Student: What are we starting with, and how does it sit?

Tutor: The target is a DUF5666 domain-containing protein from a Vulcanimicrobiota bacterium, possibly just one domain of it, and the binder is a nanobody. All structures here are modeled, so every effect on binding is a prediction, not a measurement.

Student: So these are the two chains, each numbered sequentially.

Target: MKRSFFLLSAMLALAPSALWAHPSHTLSFSGRLVGIHYQQPSIDVRVGAKTLEVRVTPNTSIQRSGVFATLASLRLGDRVEVLAARSGKMLVAQSISAH

Starting nanobody: QVQLVESGGGLVQAGGSLRLSCAASGRTSSIALMGWFRQAPGKEREIVGAILWSGGNTYYADSVRGRVTISRDYAQNTVYLQMNSLKPEDTAVYYCAALGRRKYYISIEPSGFDYWGQGTQVTVSS

Tutor: Yes. The nanobody's CDR3 runs alongside a target strand, like an extra strand in a sheet. Its Y104, I106 and I108 form backbone hydrogen bonds with target Y38, I36 and V34, respectively. Binder Y59 in CDR2 rests on target G77, while binder E109 and framework D62 form salt bridges with target R46 and R32. Each candidate is compared with the working design, the best so far, and mutations always refer to the binder.

Student: What does S107T/E109W do?

Tutor: S107 hydrogen-bonds to the backbone of target V34, and E109 lies against V34 while pairing with R46. Predicted binding is much weaker, with no reliable pose. Tryptophan cannot keep the salt bridge, and threonine's extra methyl may crowd the strand, but either could be responsible.

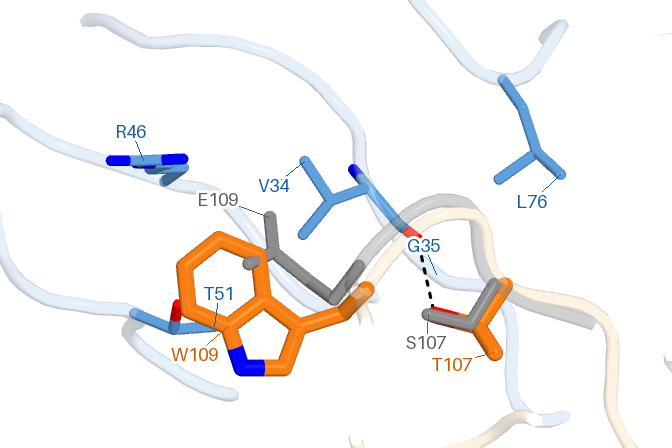
E109W and S107T near target V34, G35 and R46, with old side chains gray, new ones orange and target residues blue. In every panel, a dashed line is a polar contact in that particular model; the text goes by what most predictions agree on, which may be fewer bonds.

Student: And Y59N/E109R?

Tutor: These replace the ring on target G77 and the acid paired with target R46. The candidate ranks far lower, and its placement is uncertain. Arginine would put positive charge beside R46, and asparagine offers less packing surface than tyrosine.

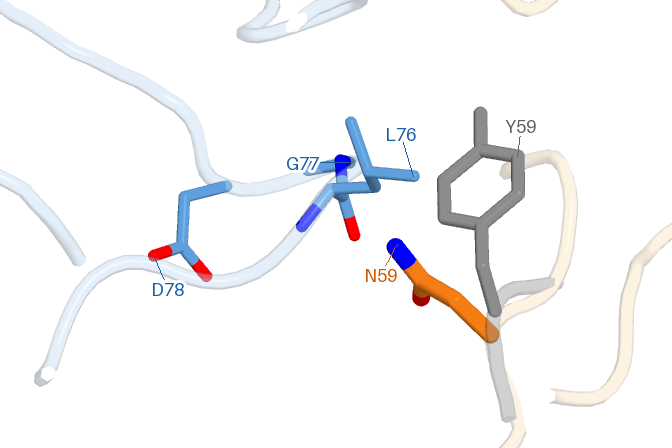
Y59N, overlaid on the earlier pose, near target L76, G77 and D78.

Student: How about Y59F/Y105I?

Tutor: Y59 contacts target G77, and Y105 leans on target H37. The pair is predicted to diminish binding sharply, leaving no dependable pose. Phenylalanine lacks only the hydroxyl, while isoleucine branches next to the backbone and may fit H37 poorly. The effects cannot be separated.

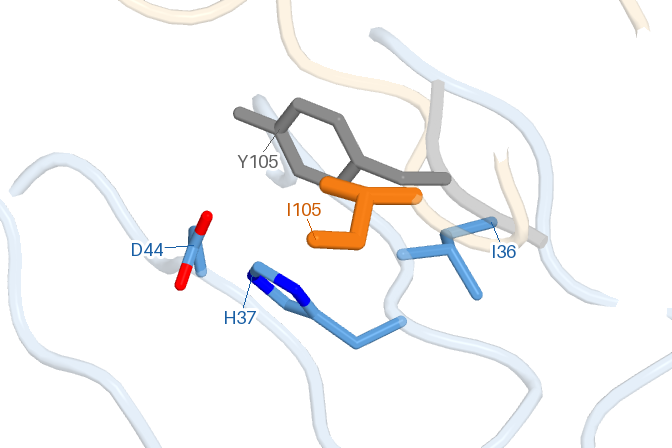
Y105I near target I36, H37 and D44.

Student: What happens with K103P/I108T?

Tutor: K103 has no consistent target contact, whereas I108 pairs with the backbone of target V34 and packs against V34 and L76. This is computed to be unfavorable, and the docking becomes unclear. Threonine puts a hydroxyl into a nonpolar contact, and proline could constrain the loop just before the paired stretch.

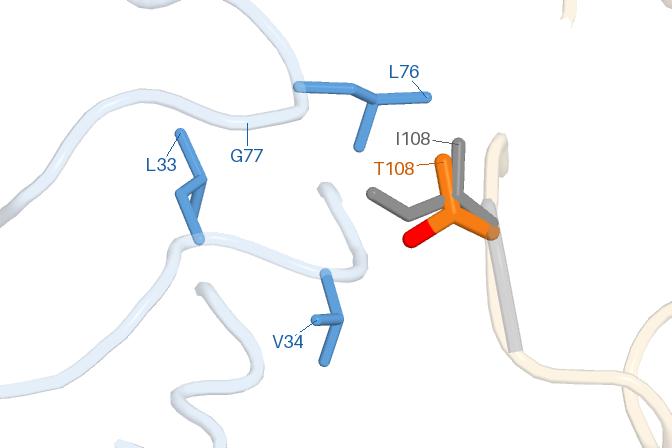
I108T near target V34, L76 and G77.

Student: Where does Y105Q/S107D land?

Tutor: It changes the residues touching target H37 and the V34 backbone. It ranks much lower, without a trustworthy pose. Aspartate normally cannot donate a hydrogen bond as serine does, and glutamine offers H37 a more polar surface. Both could hurt.

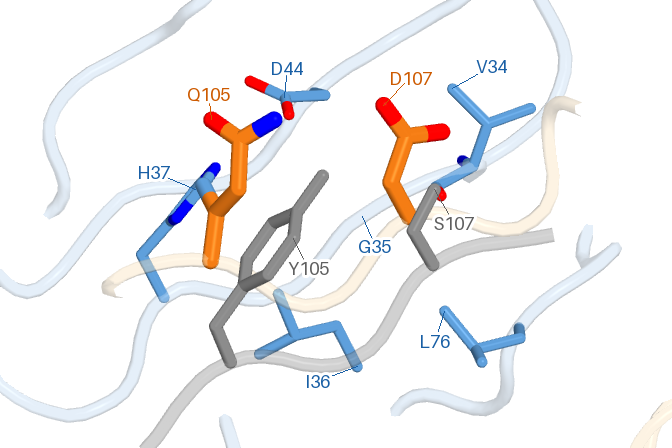
Y105Q and S107D near target V34, G35 and H37.

Student: What about Y104A/S107V?

Tutor: Besides its backbone bond to target Y38, Y104 packs against Q39; S107 supplies the hydroxyl bond to V34. Predicted binding is far weaker, and the model cannot settle on a placement. Alanine could still pair through its backbone, but valine has no hydroxyl, so I suspect position 107, without proof.

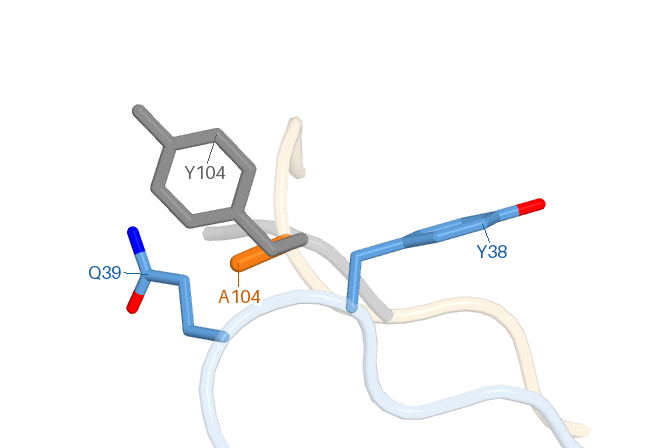
Y104A near target Y38 and Q39.

Student: And S107L/E109D?

Tutor: Again, the original residues bond to target V34 and R46. The combination is computed to be strongly unfavorable, with no convincing pose. Leucine replaces a small polar group with nonpolar bulk. Aspartate keeps the charge but is one carbon shorter, so it may not reach R46.

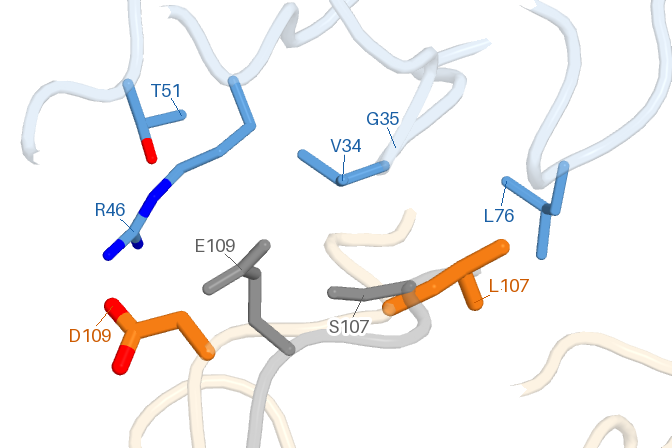
S107L and E109D near target V34, G35 and R46.

Student: What comes of L33V/Y59M?

Tutor: The binder's L33, in CDR1, only grazes target L76, and Y59 sits on G77. The candidate ranks lower, and its position is unresolved. Flexible methionine may cover the exposed backbone of glycine less well than tyrosine, although shortening residue 33 could also matter.

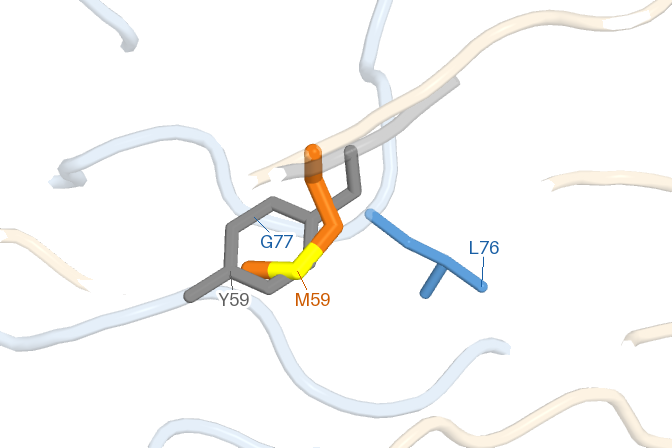
Y59M near target L76 and G77.

Student: How does K103Q/I106L compare?

Tutor: K103 makes no lasting contact, while I106 pairs with target I36 and nestles among I36, Y38 and L76. Predicted binding is essentially unchanged, so we keep the starting design. Q103 also stays clear of the target. L106 retains the backbone bond and packing on Y38 and L76, but loses packing on I36. The patch seems to accept a similarly sized aliphatic residue.

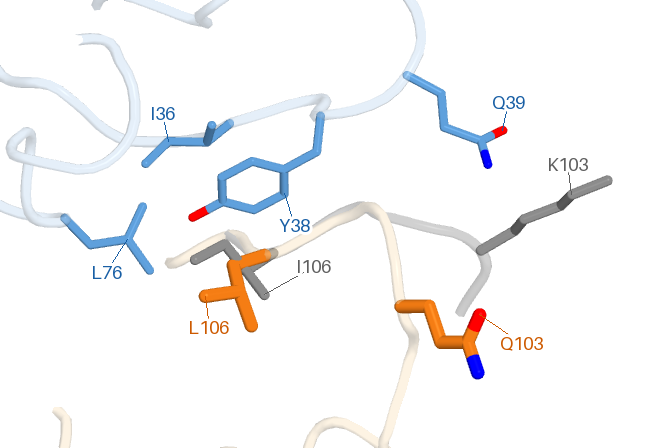
I106L and K103Q with target I36, Y38, Q39 and L76.

Student: What about Y104G/Y105M?

Tutor: These remove the rings lying on target Q39 and H37. The pair is predicted to boost binding greatly and becomes the working design. G104 gives up Q39 but keeps the backbone bond to Y38, and M105 still packs on H37. No contact is added, so the contacts don't explain the gain. Perhaps flexible methionine fits H37 better, or glycine relaxes the loop.

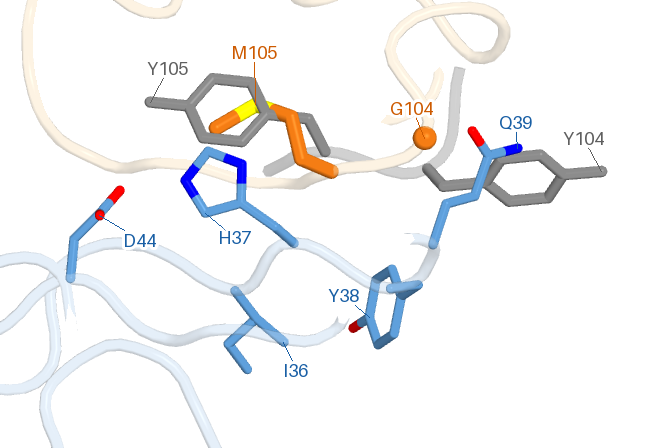
Y104G and Y105M near target H37, Y38 and Q39.

Student: From there, what does L33Y/I106V do?

Tutor: Binder L33 brushes target L76, and I106 packs among I36, Y38 and L76. Predicted binding is weaker. Y33 now packs on L76 and hydrogen-bonds to its backbone, while V106 keeps the same partners. Binder L52 and N57 gain packing on target R75, and Y59 on V34. However, the D62 salt bridge to R32, the S107 bond to V34 and I108's packing on L76 all disappear. The binder seems to shift, trading useful contacts for less valuable ones.

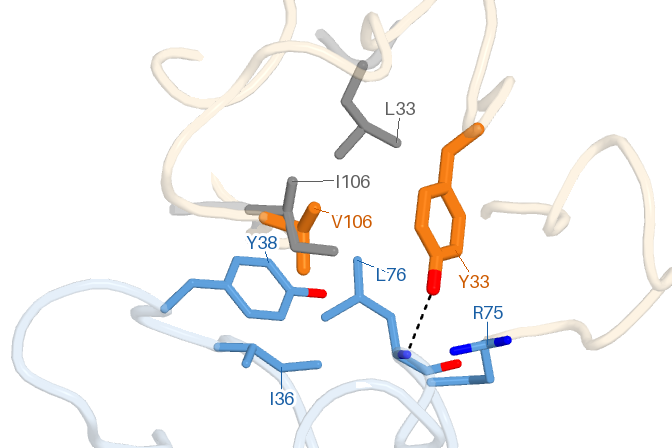
I106V and L33Y with target I36, Y38, R75 and L76.

Student: And N57Y/I106Y?

Tutor: N57 in CDR2 scarcely reaches target R75, while I106 fills the nonpolar patch by I36, Y38 and L76. The result ranks far lower, with no credible pose. Tyrosine may be too large for a place that accommodates isoleucine or leucine, though Y57 could contribute.

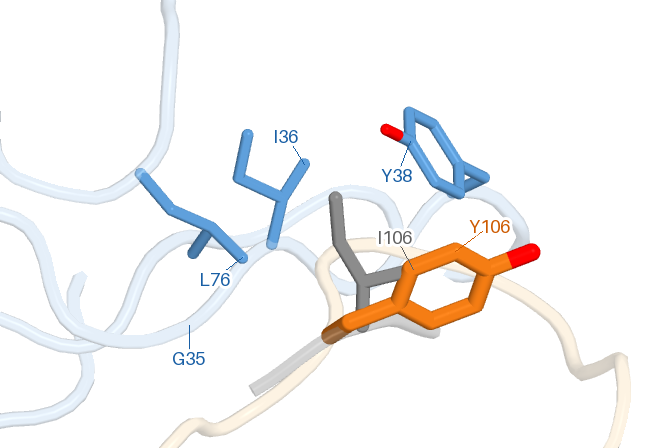
I106Y, overlaid on the earlier pose, near target I36, Y38 and L76.

Student: What happens with G104Y/M105F?

Tutor: G104 meets target Y38 through its backbone, and M105 rests on H37. This is predicted to diminish binding greatly. Y104 keeps the backbone bond and regains Q39, and F105 still touches H37, so the contacts alone offer no explanation. Neighboring rings, much like the starting pair, may fit less comfortably than glycine and methionine.

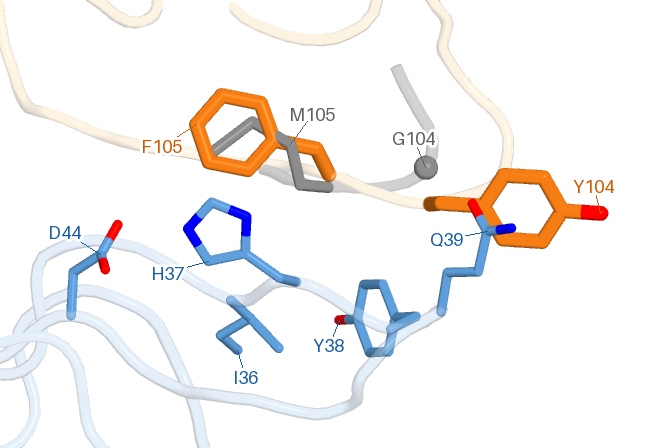
G104Y and M105F near target H37, Y38 and Q39.

Student: How about T58D/S107Y?

Tutor: T58 has no stable hold on the target, and S107 bonds to the V34 backbone. The pair is computed to be highly unfavorable, and the pose is indeterminate. Tyrosine has a hydroxyl, but probably holds it too far out to substitute for serine. The new charge at 58 might also interfere.

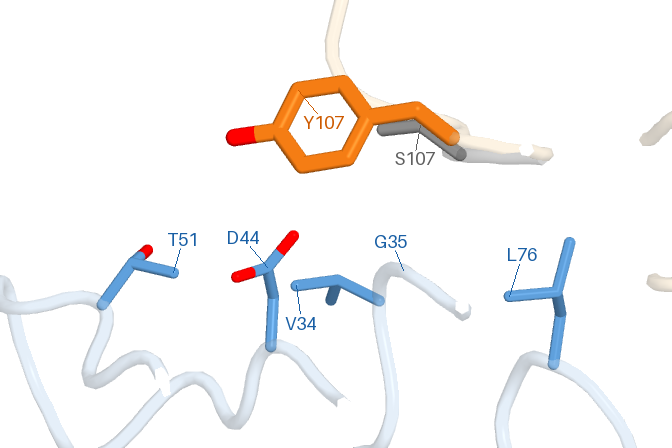
S107Y near target V34, G35 and D44.

Student: What does L99I/F113Y change?

Tutor: Both residues are in CDR3, and neither steadily touches the target. Predicted binding is stronger, and this becomes the working design. I99 and Y113 make no steady target contact either. They may help support the loop's binding shape, but that is an inference, and neither can be credited alone.

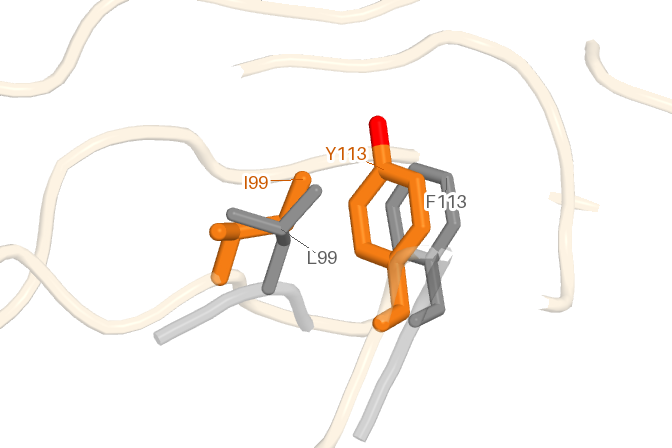
L99I and F113Y, with no target residue close enough to be drawn.

Student: And L33R/Y59I?

Tutor: Binder L33 lightly contacts target L76, and Y59 covers G77. The candidate ranks much lower and cannot be placed with confidence. Arginine would bring charge near a nonpolar leucine, and isoleucine lacks tyrosine's flat face and hydroxyl.

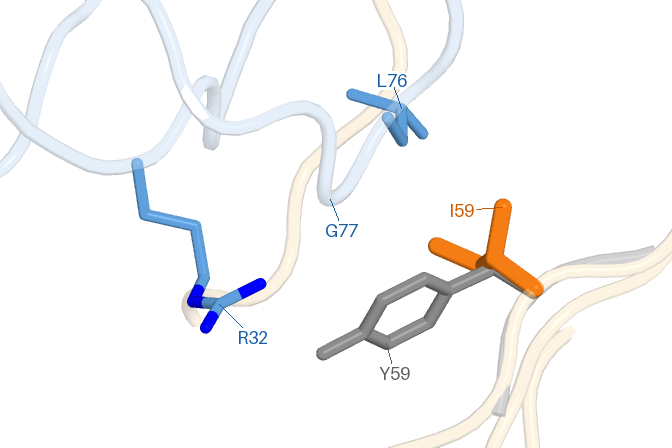
Y59I, overlaid on the earlier pose, near target R32, L76 and G77.

Student: What about S107Y/I108R?

Tutor: Both original residues hydrogen-bond to target V34, and I108 also packs against V34 and L76. Predicted binding is far weaker, with no well-defined pose. Tyrosine likely disrupts the close polar contact, while arginine introduces charge on a hydrophobic patch near target R32 and R75.

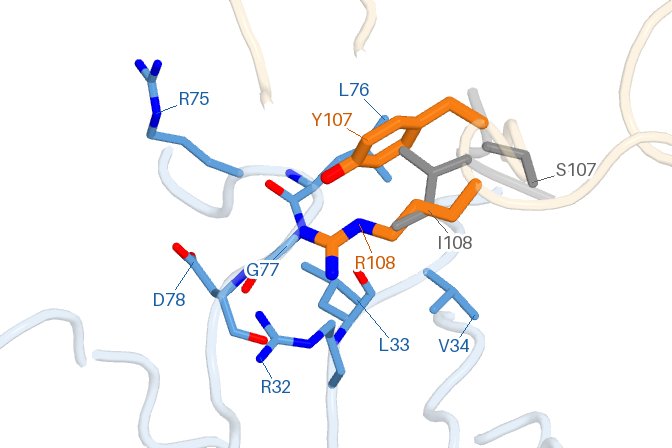
I108R and S107Y, overlaid on the earlier pose, near target R32, V34, R75 and L76.

Student: How does T58I/G104R fare?

Tutor: In the current model, T58 just skims target R75, and G104 pairs with the Y38 backbone. The pair is computed to be favorable and is carried forward. I58 lightly touches L76, while R104 keeps the backbone bond and adds packing on Q39. The D62 salt bridge to target R32 is lost. Arginine's flexible chain may suit Q39, but tyrosine touched it too, so that contact alone cannot explain the gain, and I58 may contribute.

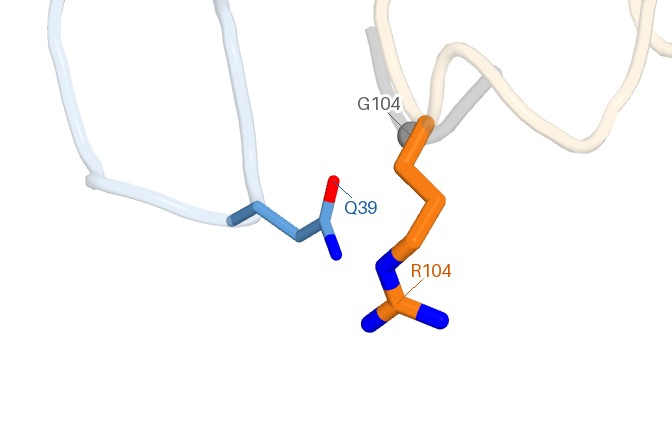
G104R beside target Q39.

Student: Which design is best overall?

Tutor: This last one, carrying T58I/L99I/Y104R/Y105M/F113Y relative to the start. Its predicted binding is much stronger than the original's, and its interface is confidently modeled.

Final nanobody: QVQLVESGGGLVQAGGSLRLSCAASGRTSSIALMGWFRQAPGKEREIVGAILWSGGNIYYADSVRGRVTISRDYAQNTVYLQMNSLKPEDTAVYYCAAIGRRKRMISIEPSGYDYWGQGTQVTVSS

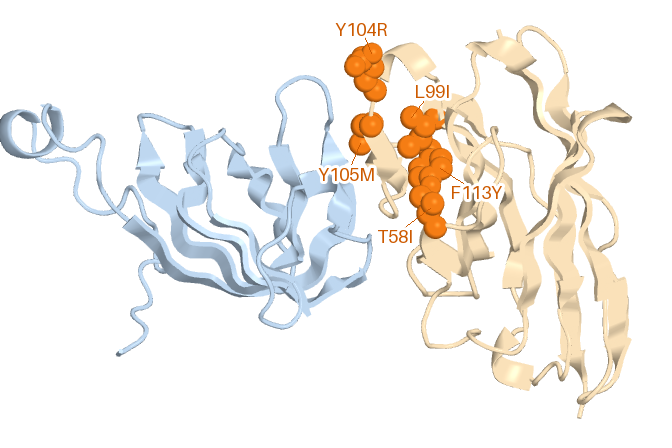
The final complex, with the target pale blue, the binder pale orange and side chains that differ from the start as orange spheres.

Student: So what does this target want from a binder?

Tutor: The predictions favor CDR3 backbone pairing from binder positions 104, 106 and 108 to target Y38, I36 and V34. They favor isoleucine or leucine at 106 and isoleucine at 108, against the nonpolar surface around target L76. Methionine at 105 suits H37, with glycine or arginine beside it at 104, and I99 with Y113 seems to help indirectly.

They also favor keeping serine at 107 for the V34 backbone, glutamate at 109 for R46, and tyrosine at 59 over L76 and G77. Every candidate replacing one of these ranks lower, though always with another mutation present. The salt bridge to target R32 appears dispensable.

The changes to avoid, by these predictions, are aromatic rings at both 104 and 105, tyrosine at 106, larger side chains at 107, polar or charged ones at 108, and new peripheral contacts that come at the expense of those along the strand.